The target is a nucleotidyltransferase family protein from Cyanophyceae.

Target sequence: MGVLVSSKSDIFEQLKAHWEMLEGYGVRRCGLFGSFRRDEATPESDIDLLVVFEPELKTFMNYMDLYFFFEELFGRKIDMVTPESLSPIFGHRILEEVEYLDFV

Starting binder sequence: QTFESLSPAQQRRYRRVFREYIERAERILDEFVANGLITQEQADEILERYIELIEAGDPDRNPQLVYVLIEEAQ

The two are predicted to dock like this:
Amino acid sequence: MGVLVSSKSDIFEQLKAHWEMLEGYGVRRCGLFGSFRRDEATPESDIDLLVVFEPELKTFMNYMDLYFFFEELFGRKIDMVTPESLSPIFGHRILEEVEYLDFV
Amino acid sequence: QTFESLSPAQQRRYRRVFREYIERAERILDEFVANGLITQEQADEILERYIELIEAGDPDRNPQLVYVLIEEAQ
């Protein structure tokens, strides 16, 4: 089983704790949306992440390695999107809701 | 790097994720058909395109991509 998370704060703590690993996969920014962002998560909730890759590191291998890293870390289903995969019409809600990890 | 360059174990993990993504894509398409927003024939075509993109190794293959394909079919 992965680490126990129940809140938005728990997710951000894990993202920060593993940030060097995320950067190694090419992550420039990482944001949270969905039930964890809205403080509505249950033990069965997916973890919904928006990932911004450095353009030259946005590769098949890095995407999948990052996906498996998150899946193993959290022990839960991962919904991992990139801004490039979002519909201009249907995807704006994700962009309006997303809260990015802030190191400051 | 490509799917073919992965070890057999990694290929099996990758295929599991493919199946999960395809199932999620099917649920999205089923909802659009049920609401009369696309026809079943359109949904079948979109799903086929989505599977082709997954198999080609597109890094943007999250099921949200189905919404883009629906828009293109409009």
């Amino acid at each position: 089983m992965g680490v126990l998370v129940s809140s938005k704060s728990d997710i951000f703590e894990q993202l920060k704790a593993h940030w060097e690993m995320l950067e190694g996969y090419g992550v420039r920014r990482c944001g949270l949306f969905g039930s964890f962002r809205r403080d509505e998560a249950t033990p069965e909730s997916d973890i919904d992440l928006l990932v911004v890759f450095e353009p030259e590191l946005k590769t098949f291998m890095n995407y999948m390695d990052l996906y498996f890293f998150f899946e193993e870390l959290f022990g839960r289903k991962i919904d991992m999107v990139t801004p490039e995969s979002l519909s201009p019409i249907f995807g704006h809600r994700i962009l309006e809701e997303v809260e990015y990890l802030d190191f400051v | 790097q490509t799917f073919e360059s992965l070890s057999p174990a990694q290929q099996r993990r990758y295929r599991r994720v493919f199946r999960e993504y395809i199932e999620r894509a099917e649920r999205i398409l089923d909802e659009f058909v049920a609401n009369g927003l696309i026809t079943q024939e359109q949904a079948d075509e979109i799903l086929e395109r989505y599977i082709e993109l997954i198999e080609a190794g597109d890094p943007d293959r999250n099921p949200q991509l189905v919404y883009v394909l629906i828009e293109e079919a409009q």

All structures and binding effects described here are computational predictions, and none comes from an experiment.

## Candidate 1: E71R

E71R reduces predicted binding relative to the starting design. The binder's Glu71, in helix 3, hydrogen-bonds to target Ser87 and rests against Ile89. Arginine is longer and opposite in charge, and its position cannot be modelled reliably, so its contacts are uncertain. The starting design remains the parent, the best design so far and the basis for the next candidate.

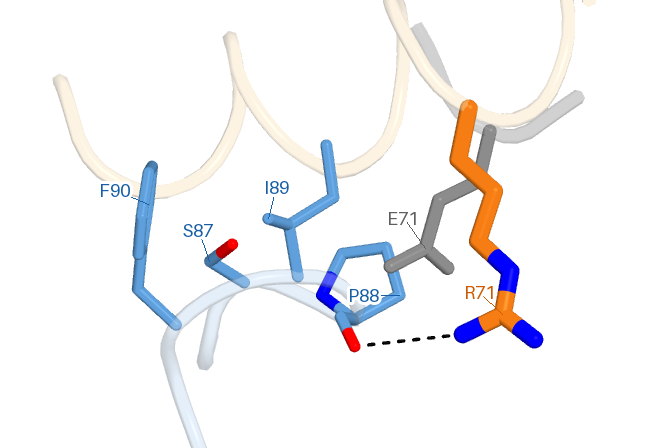
E71R near target Ser87, Pro88, Ile89 and Phe90, with the old side chain in gray, the new one in orange and target residues in blue. Each close-up shows one of several predicted models, with close polar atoms joined by dashes; a bond that most other predictions lack is treated as absent in the text.

## Candidate 2: Y14H

With Y14H, predicted binding is greatly improved. In binder helix 1, Tyr14 lies against target Phe60 and Met64; histidine keeps both contacts and adds Phe68. Elsewhere, binder Arg61 gains contact with target Tyr63 and Met64, and binder Leu65 forms a backbone hydrogen bond with target Ser85. The smaller ring may let the two proteins settle more closely together. This candidate becomes the parent.

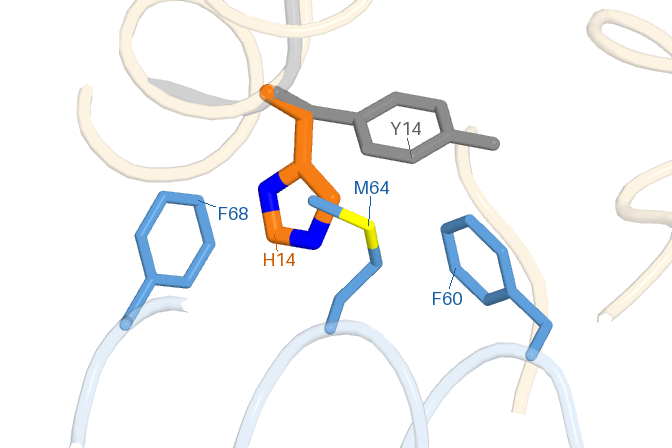
Y14H beside target Phe60, Met64 and Phe68.

## Candidate 3: L65Y

L65Y improves predicted binding and is carried forward. Both leucine and tyrosine at this position in binder helix 3 touch target Ser85 and share a backbone hydrogen bond with it. The broader ring may cover the surface better, but the contacts themselves do not explain the gain.

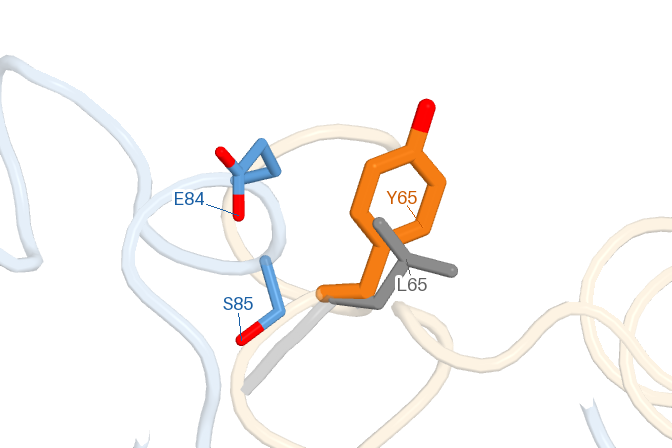
L65Y beside target Glu84 and Ser85.

## Candidate 4: R13F

Predicted binding is sharply reduced by R13F. In the parent, Arg13 of binder helix 1 lies against target Phe68 and forms a salt bridge with Glu72. Phenylalanine preserves only the nonpolar contact. Arginine probably suits this site because its hydrocarbon stem can meet an aromatic ring while its charged tip faces acidic surroundings. Arg13 stays.

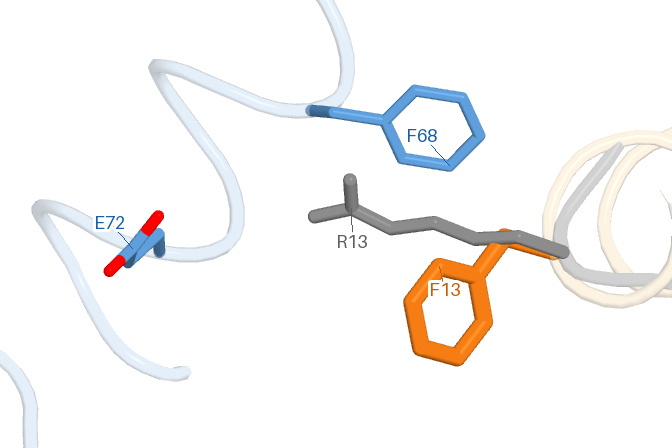
R13F with target Phe68 and Glu72.

## Candidate 5: Q64R

Q64R yields improved predicted binding. Gln64, in binder helix 3, contacts target Leu86 and Ile94. Arginine keeps the Ile94 contact and reaches target Asp79 to form a salt bridge. The new charge pair plausibly outweighs the loss of the Leu86 contact and of the backbone hydrogen bond between binder Tyr65 and target Ser85. The parent now carries Y14H/Q64R/L65Y.

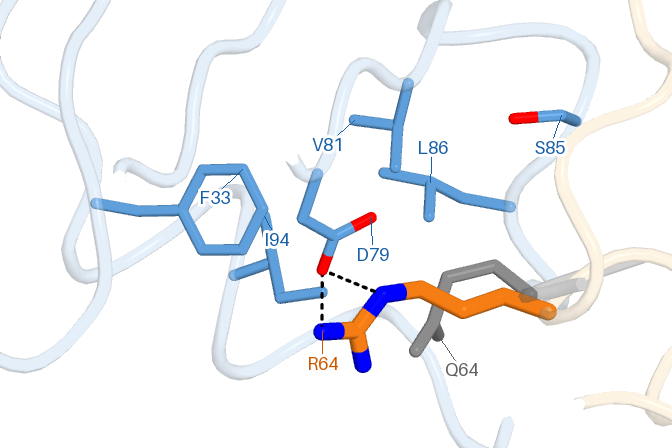
Q64R among target residues including Asp79, Leu86 and Ile94.

## Candidate 6: E71R

Applied to this parent, E71R greatly reduces predicted binding. Binder Glu71 hydrogen-bonds to target Ser87 and touches Ile89 and Phe90, whereas arginine contacts only Pro88. Binder Tyr67 picks up a contact with Ser87, but three other interactions disappear: binder Phe3 with target Phe60, Arg13 with Glu72, and Phe32 with Phe90. Arginine cannot accept a hydrogen bond as glutamate does, and its poor fit may shift the binder as a whole. The replacement is discarded.

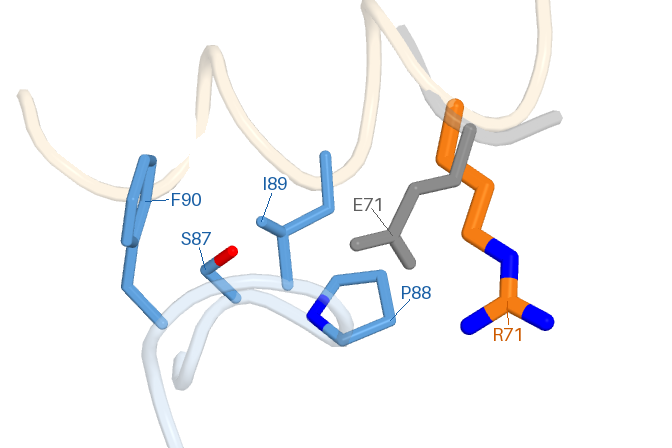
E71R at the target loop formed by Ser87, Pro88, Ile89 and Phe90.

## Candidate 7: V68N

For V68N, predicted binding is reduced. Val68 in binder helix 3 touches target Ser87, and asparagine adds a hydrogen bond to the backbone of Ser85. Binder Asn62 also bonds to Ser85, while binder Arg24 trades its salt bridge with target Asp79 for hydrogen bonds to target Tyr67 and the Ile78 backbone.

Binder Arg13 loses its salt bridge with target Glu72, and binder Arg61 loses contact with target Tyr63. In this setting, the new hydrogen bonds apparently do not repay the losses. The parent keeps Val68.

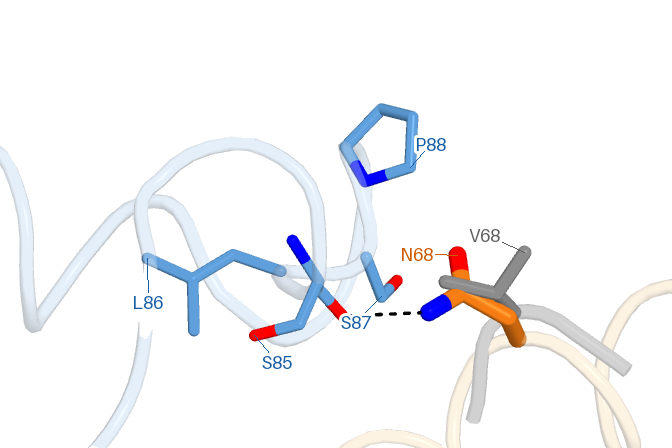
V68N alongside target Ser85, Leu86, Ser87 and Pro88.

## Candidate 8: E71L

E71L leaves predicted binding much reduced. Leucine retains the contacts that binder Glu71 makes with target Ile89 and Phe90, and binder Arg64 gains one with target Leu86. A hydrocarbon side chain cannot hydrogen-bond to Ser87, however. Because the packing survives, this result points to glutamate's polar end as the important feature, and Glu71 is kept.

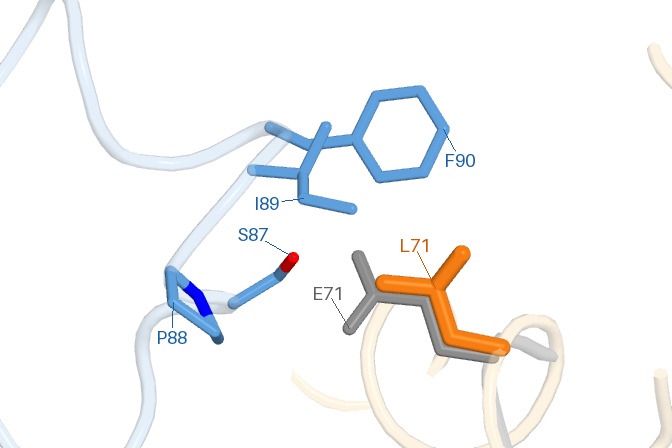
E71L near target Ser87, Ile89 and Phe90.

## Candidate 9: E71H

A large reduction in predicted binding follows E71H. Histidine at this binder position touches target Ile89 but loses both the Phe90 contact and the Ser87 hydrogen bond. Although histidine can form hydrogen bonds, its rigid ring may lack the geometry or charge of the carboxylate. Polarity alone seems insufficient, and the parent stands.

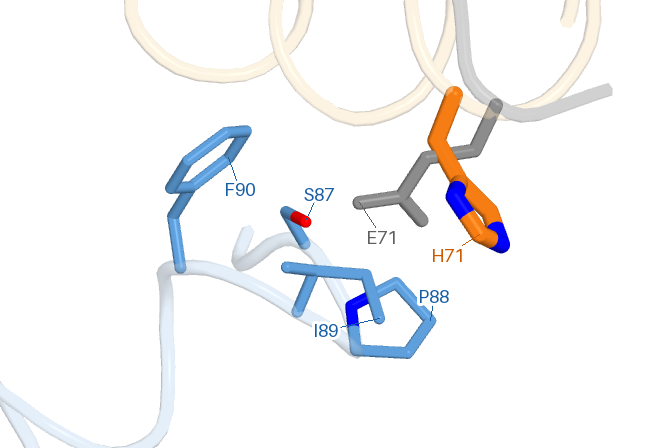
E71H next to target Ser87, Ile89 and Phe90.

## Candidate 10: N62F

N62F reduces predicted binding. Asn62, in the binder loop before helix 3, hydrogen-bonds to target Asp79 and the Met80 backbone and touches Val81. Phenylalanine instead lies against target Tyr63, with a backbone hydrogen bond to Ser85.

The neighbouring binder residues adjust: Pro63 and Arg64 gain contact with target Val81, Asp60 exchanges packing on Ser85 for Lys58, and Arg61 leaves Phe60 and Tyr63. A small amide appears better suited than a bulky ring to the polar groups of this target strand. Asn62 is retained.

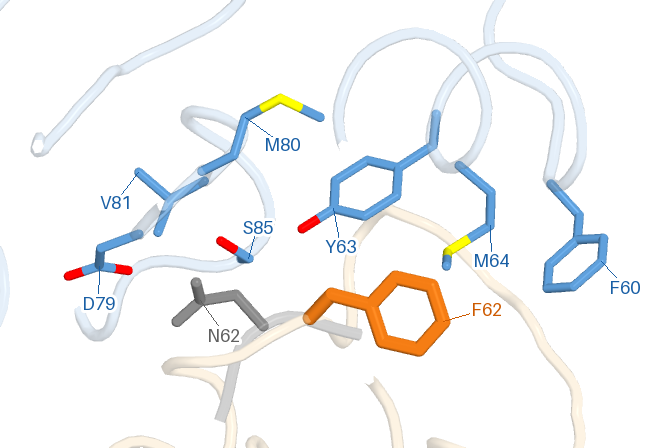
N62F among target residues including Tyr63, Asp79, Met80, Val81 and Ser85.

## Candidate 11: H14F

With H14F, predicted binding is strongly reduced. Phenylalanine keeps the contacts of binder His14 with target Phe60, Met64 and Phe68, and adds Met61. Yet binder Phe3 and Arg61 both lose target Phe60, and Arg61 also loses Tyr63. As with the original tyrosine, the six-membered ring may be too bulky for the surrounding residues to seat well. His14 remains in the parent.

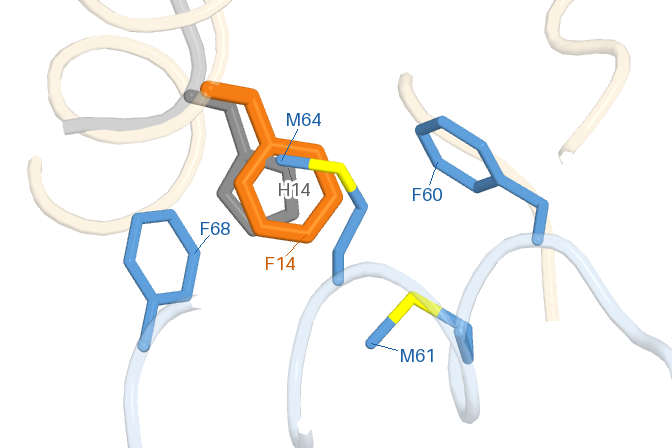
H14F against target Phe60, Met61, Met64 and Phe68.

## Candidate 12: D60R

D60R greatly reduces predicted binding. The binder's loop residue Asp60 forms a salt bridge with target Lys58, hydrogen-bonds to Thr82 and touches Glu84 and Ser85. Its closeness to the like charge of Glu84 might seem to invite a reversal, but arginine merely touches Glu84 without forming a salt bridge. The other interactions vanish, as does the contact of binder Arg61 with target Met64. The bonds to Lys58 and Thr82 appear to matter more than the repulsion, and Asp60 stays.

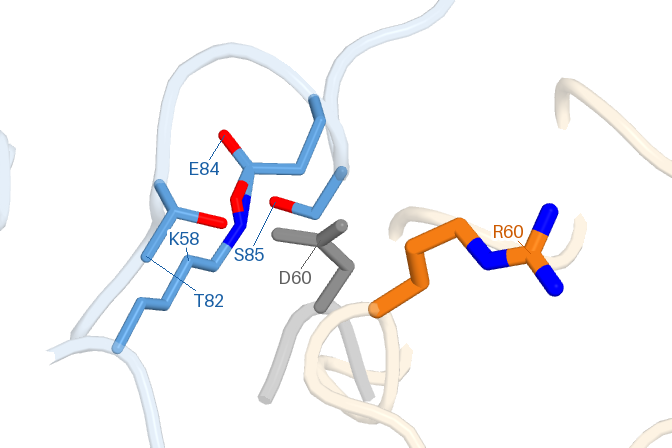
D60R with target Lys58, Thr82, Glu84 and Ser85.

## Candidate 13: F18H/E20V/R61K

Predicted binding is much reduced for F18H/E20V/R61K. In the parent's helix 1, Phe18 contacts target Phe60, and Glu20 lies near the like charge of target Glu71. The binder's loop residue Arg61 rests on target Phe60, Tyr63 and Met64. None of the new side chains can be placed with confidence. Disturbing two contacts with the hydrophobic patch could outweigh any relief of repulsion, but no single replacement can be blamed. All three are dropped.

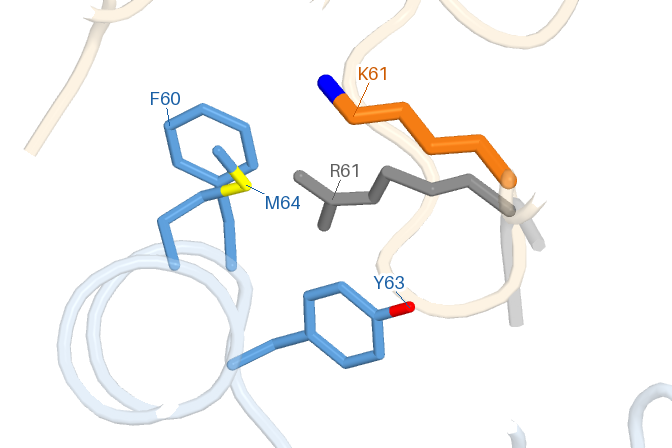
R61K near target Phe60, Tyr63 and Met64.

## Candidate 14: Y21F/I54M/V68N

Y21F/I54M/V68N improves predicted binding, and all three replacements enter the parent. In binder helix 1, Phe21 keeps tyrosine's packing against target Tyr63 and Tyr67 but gives up the hydrogen bond to Tyr63. Position 54, in helix 2, has no persistent target contact with either side chain.

Binder Asn68 again adds a hydrogen bond to the target Ser85 backbone while touching Ser87. As before, binder Asn62 bonds to Ser85, and binder Arg24 to target Tyr67 and the Ile78 backbone. Binder Gln1 and Phe3 lose target Met61 and Phe60, respectively, and binder Arg13 loses its salt bridge, so that particular pairing is not indispensable.

Since V68N alone reduces predicted binding, the gain presumably depends on one or both accompanying replacements. Their contributions cannot be separated.

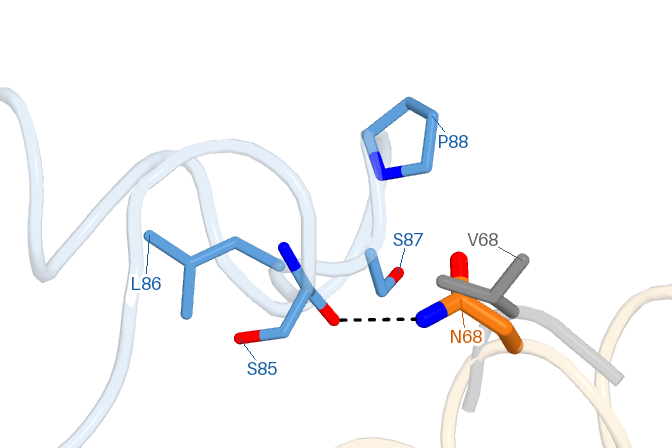
V68N beside target Ser85, Leu86, Ser87 and Pro88.

## Candidate 15: L37I

L37I leaves predicted binding essentially unchanged. Position 37 lies in a binder loop, where neither leucine nor isoleucine makes lasting contact with the target. Exchanging similar side chains away from the interface is expected to matter little, and the parent keeps Leu37.

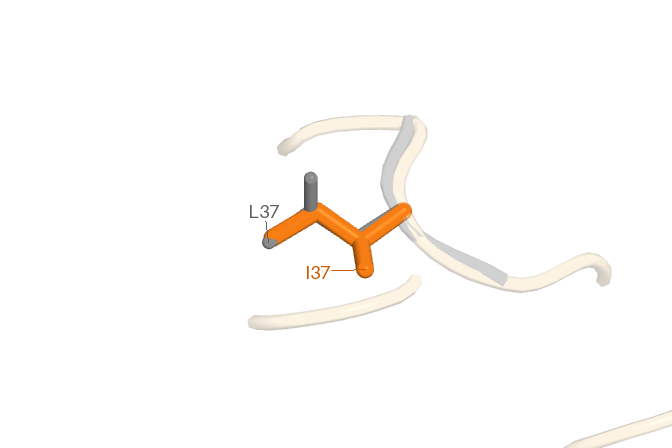
L37I, with no target residue close enough to be shown.

## Candidate 16: F21M

F21M results in reduced predicted binding. Methionine touches the same target residues as binder Phe21, namely Tyr63 and Tyr67, so the contacts alone do not explain the difference. A flat, rigid ring may fit two tyrosines better than a flexible chain does. Phe21 is retained.

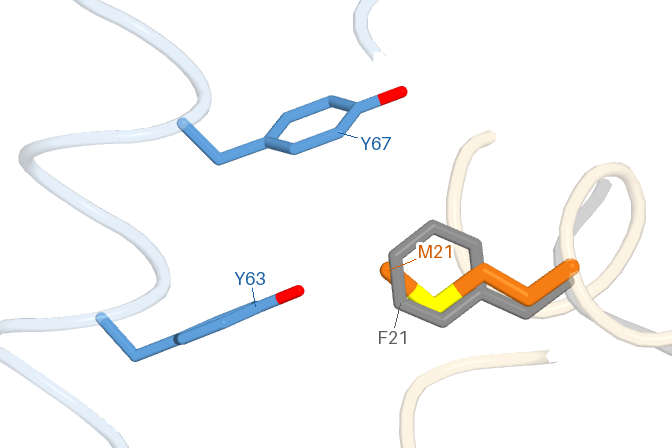
F21M against target Tyr63 and Tyr67.

## Candidate 17: H14S

Predicted binding is greatly reduced by H14S. Binder His14 fits against target Phe60, Met64 and Phe68, which serine scarcely reaches. An added contact between binder Arg64 and target Asp79 does not compensate. Taken with tyrosine and phenylalanine, this suggests a narrow size preference: histidine is large enough to fill the site without crowding it. His14 stays.

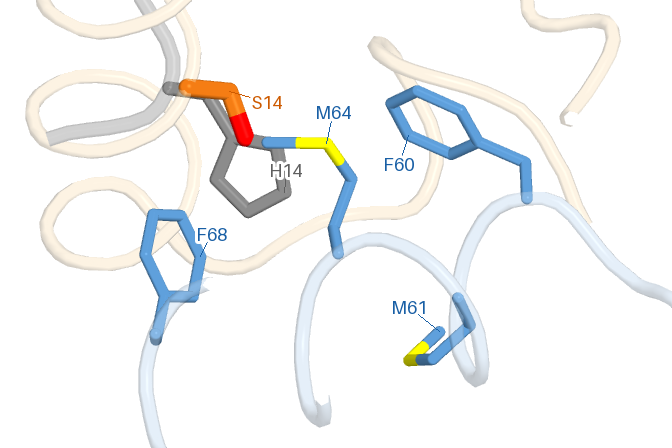
H14S facing target Phe60, Met61, Met64 and Phe68.

## Candidate 18: R64Y

With R64Y, predicted binding is reduced. Binder Arg64 forms a salt bridge with target Asp79 and contacts Val81 and Ile94. Tyrosine touches all three, plus Phe33 and Phe90, but cannot form the salt bridge. Binder Arg24 pairs with Asp79 instead, and binder Glu71 loses contact with Phe90. Since glutamine also fares worse than arginine here, positive charge appears more valuable than broader packing. The parent is kept.

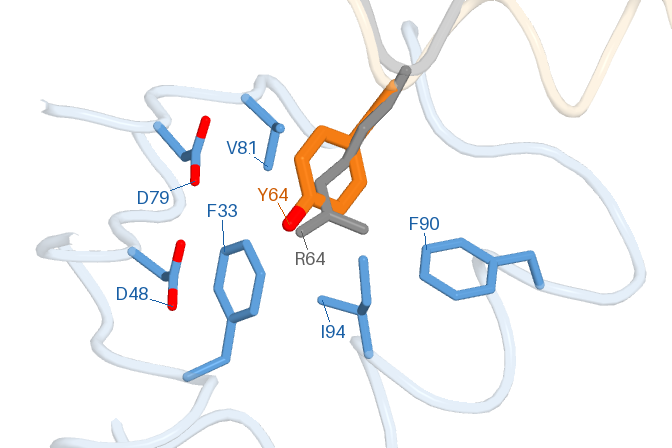
R64Y among target residues including Phe33, Asp79, Val81, Phe90 and Ile94.

## The resulting design

The best design is candidate 14, which carries Y14H/Y21F/I54M/Q64R/L65Y/V68N. Its predicted binding is greatly improved over the start, and its interface is modelled with confidence.

Final binder sequence: QTFESLSPAQQRRHRRVFREFIERAERILDEFVANGLITQEQADEILERYIELMEAGDPDRNPRYVYNLIEEAQ

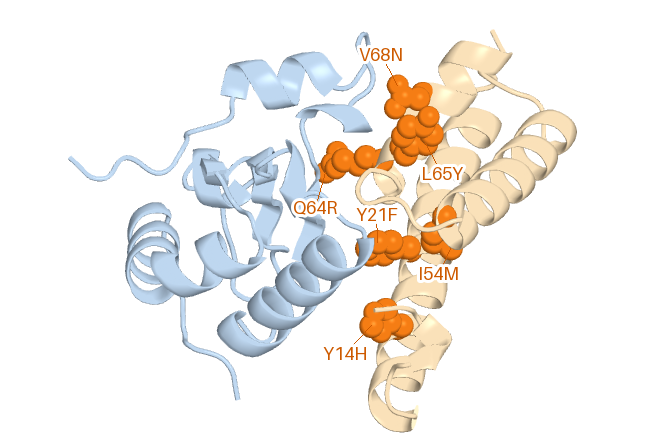
The final complex, with the target in pale blue, the binder in pale orange and the side chains that differ from the start as orange spheres.

Against the target's helical patch of Phe60, Tyr63, Met64, Tyr67 and Phe68, the predictions favor well-fitted packing from binder helix 1. They prefer a compact histidine at position 14, an aromatic ring at 21 and arginine at 13, with binder Val17 and Phe18 covering more of the patch.

Along the target's neighbouring strand and loops, the predictions favor specific polar partners: binder Asp60 for Lys58 and Thr82, Arg64 for Asp79, and Glu71 for Ser87. They also favor a small amide at binder position 62 and tyrosine at 65, both near target Ser85. Asparagine at 68 is supported only together with Y21F/I54M.

The predictions argue against reversing the charge at binder position 60 or 71, exchanging the polar side chains at 13, 62, 64 or 71 for the aromatic or hydrophobic ones tried, and making position 14 either bulkier or much smaller. Touching more target residues does not by itself improve predicted binding, especially when it costs a well-placed hydrogen bond or salt bridge.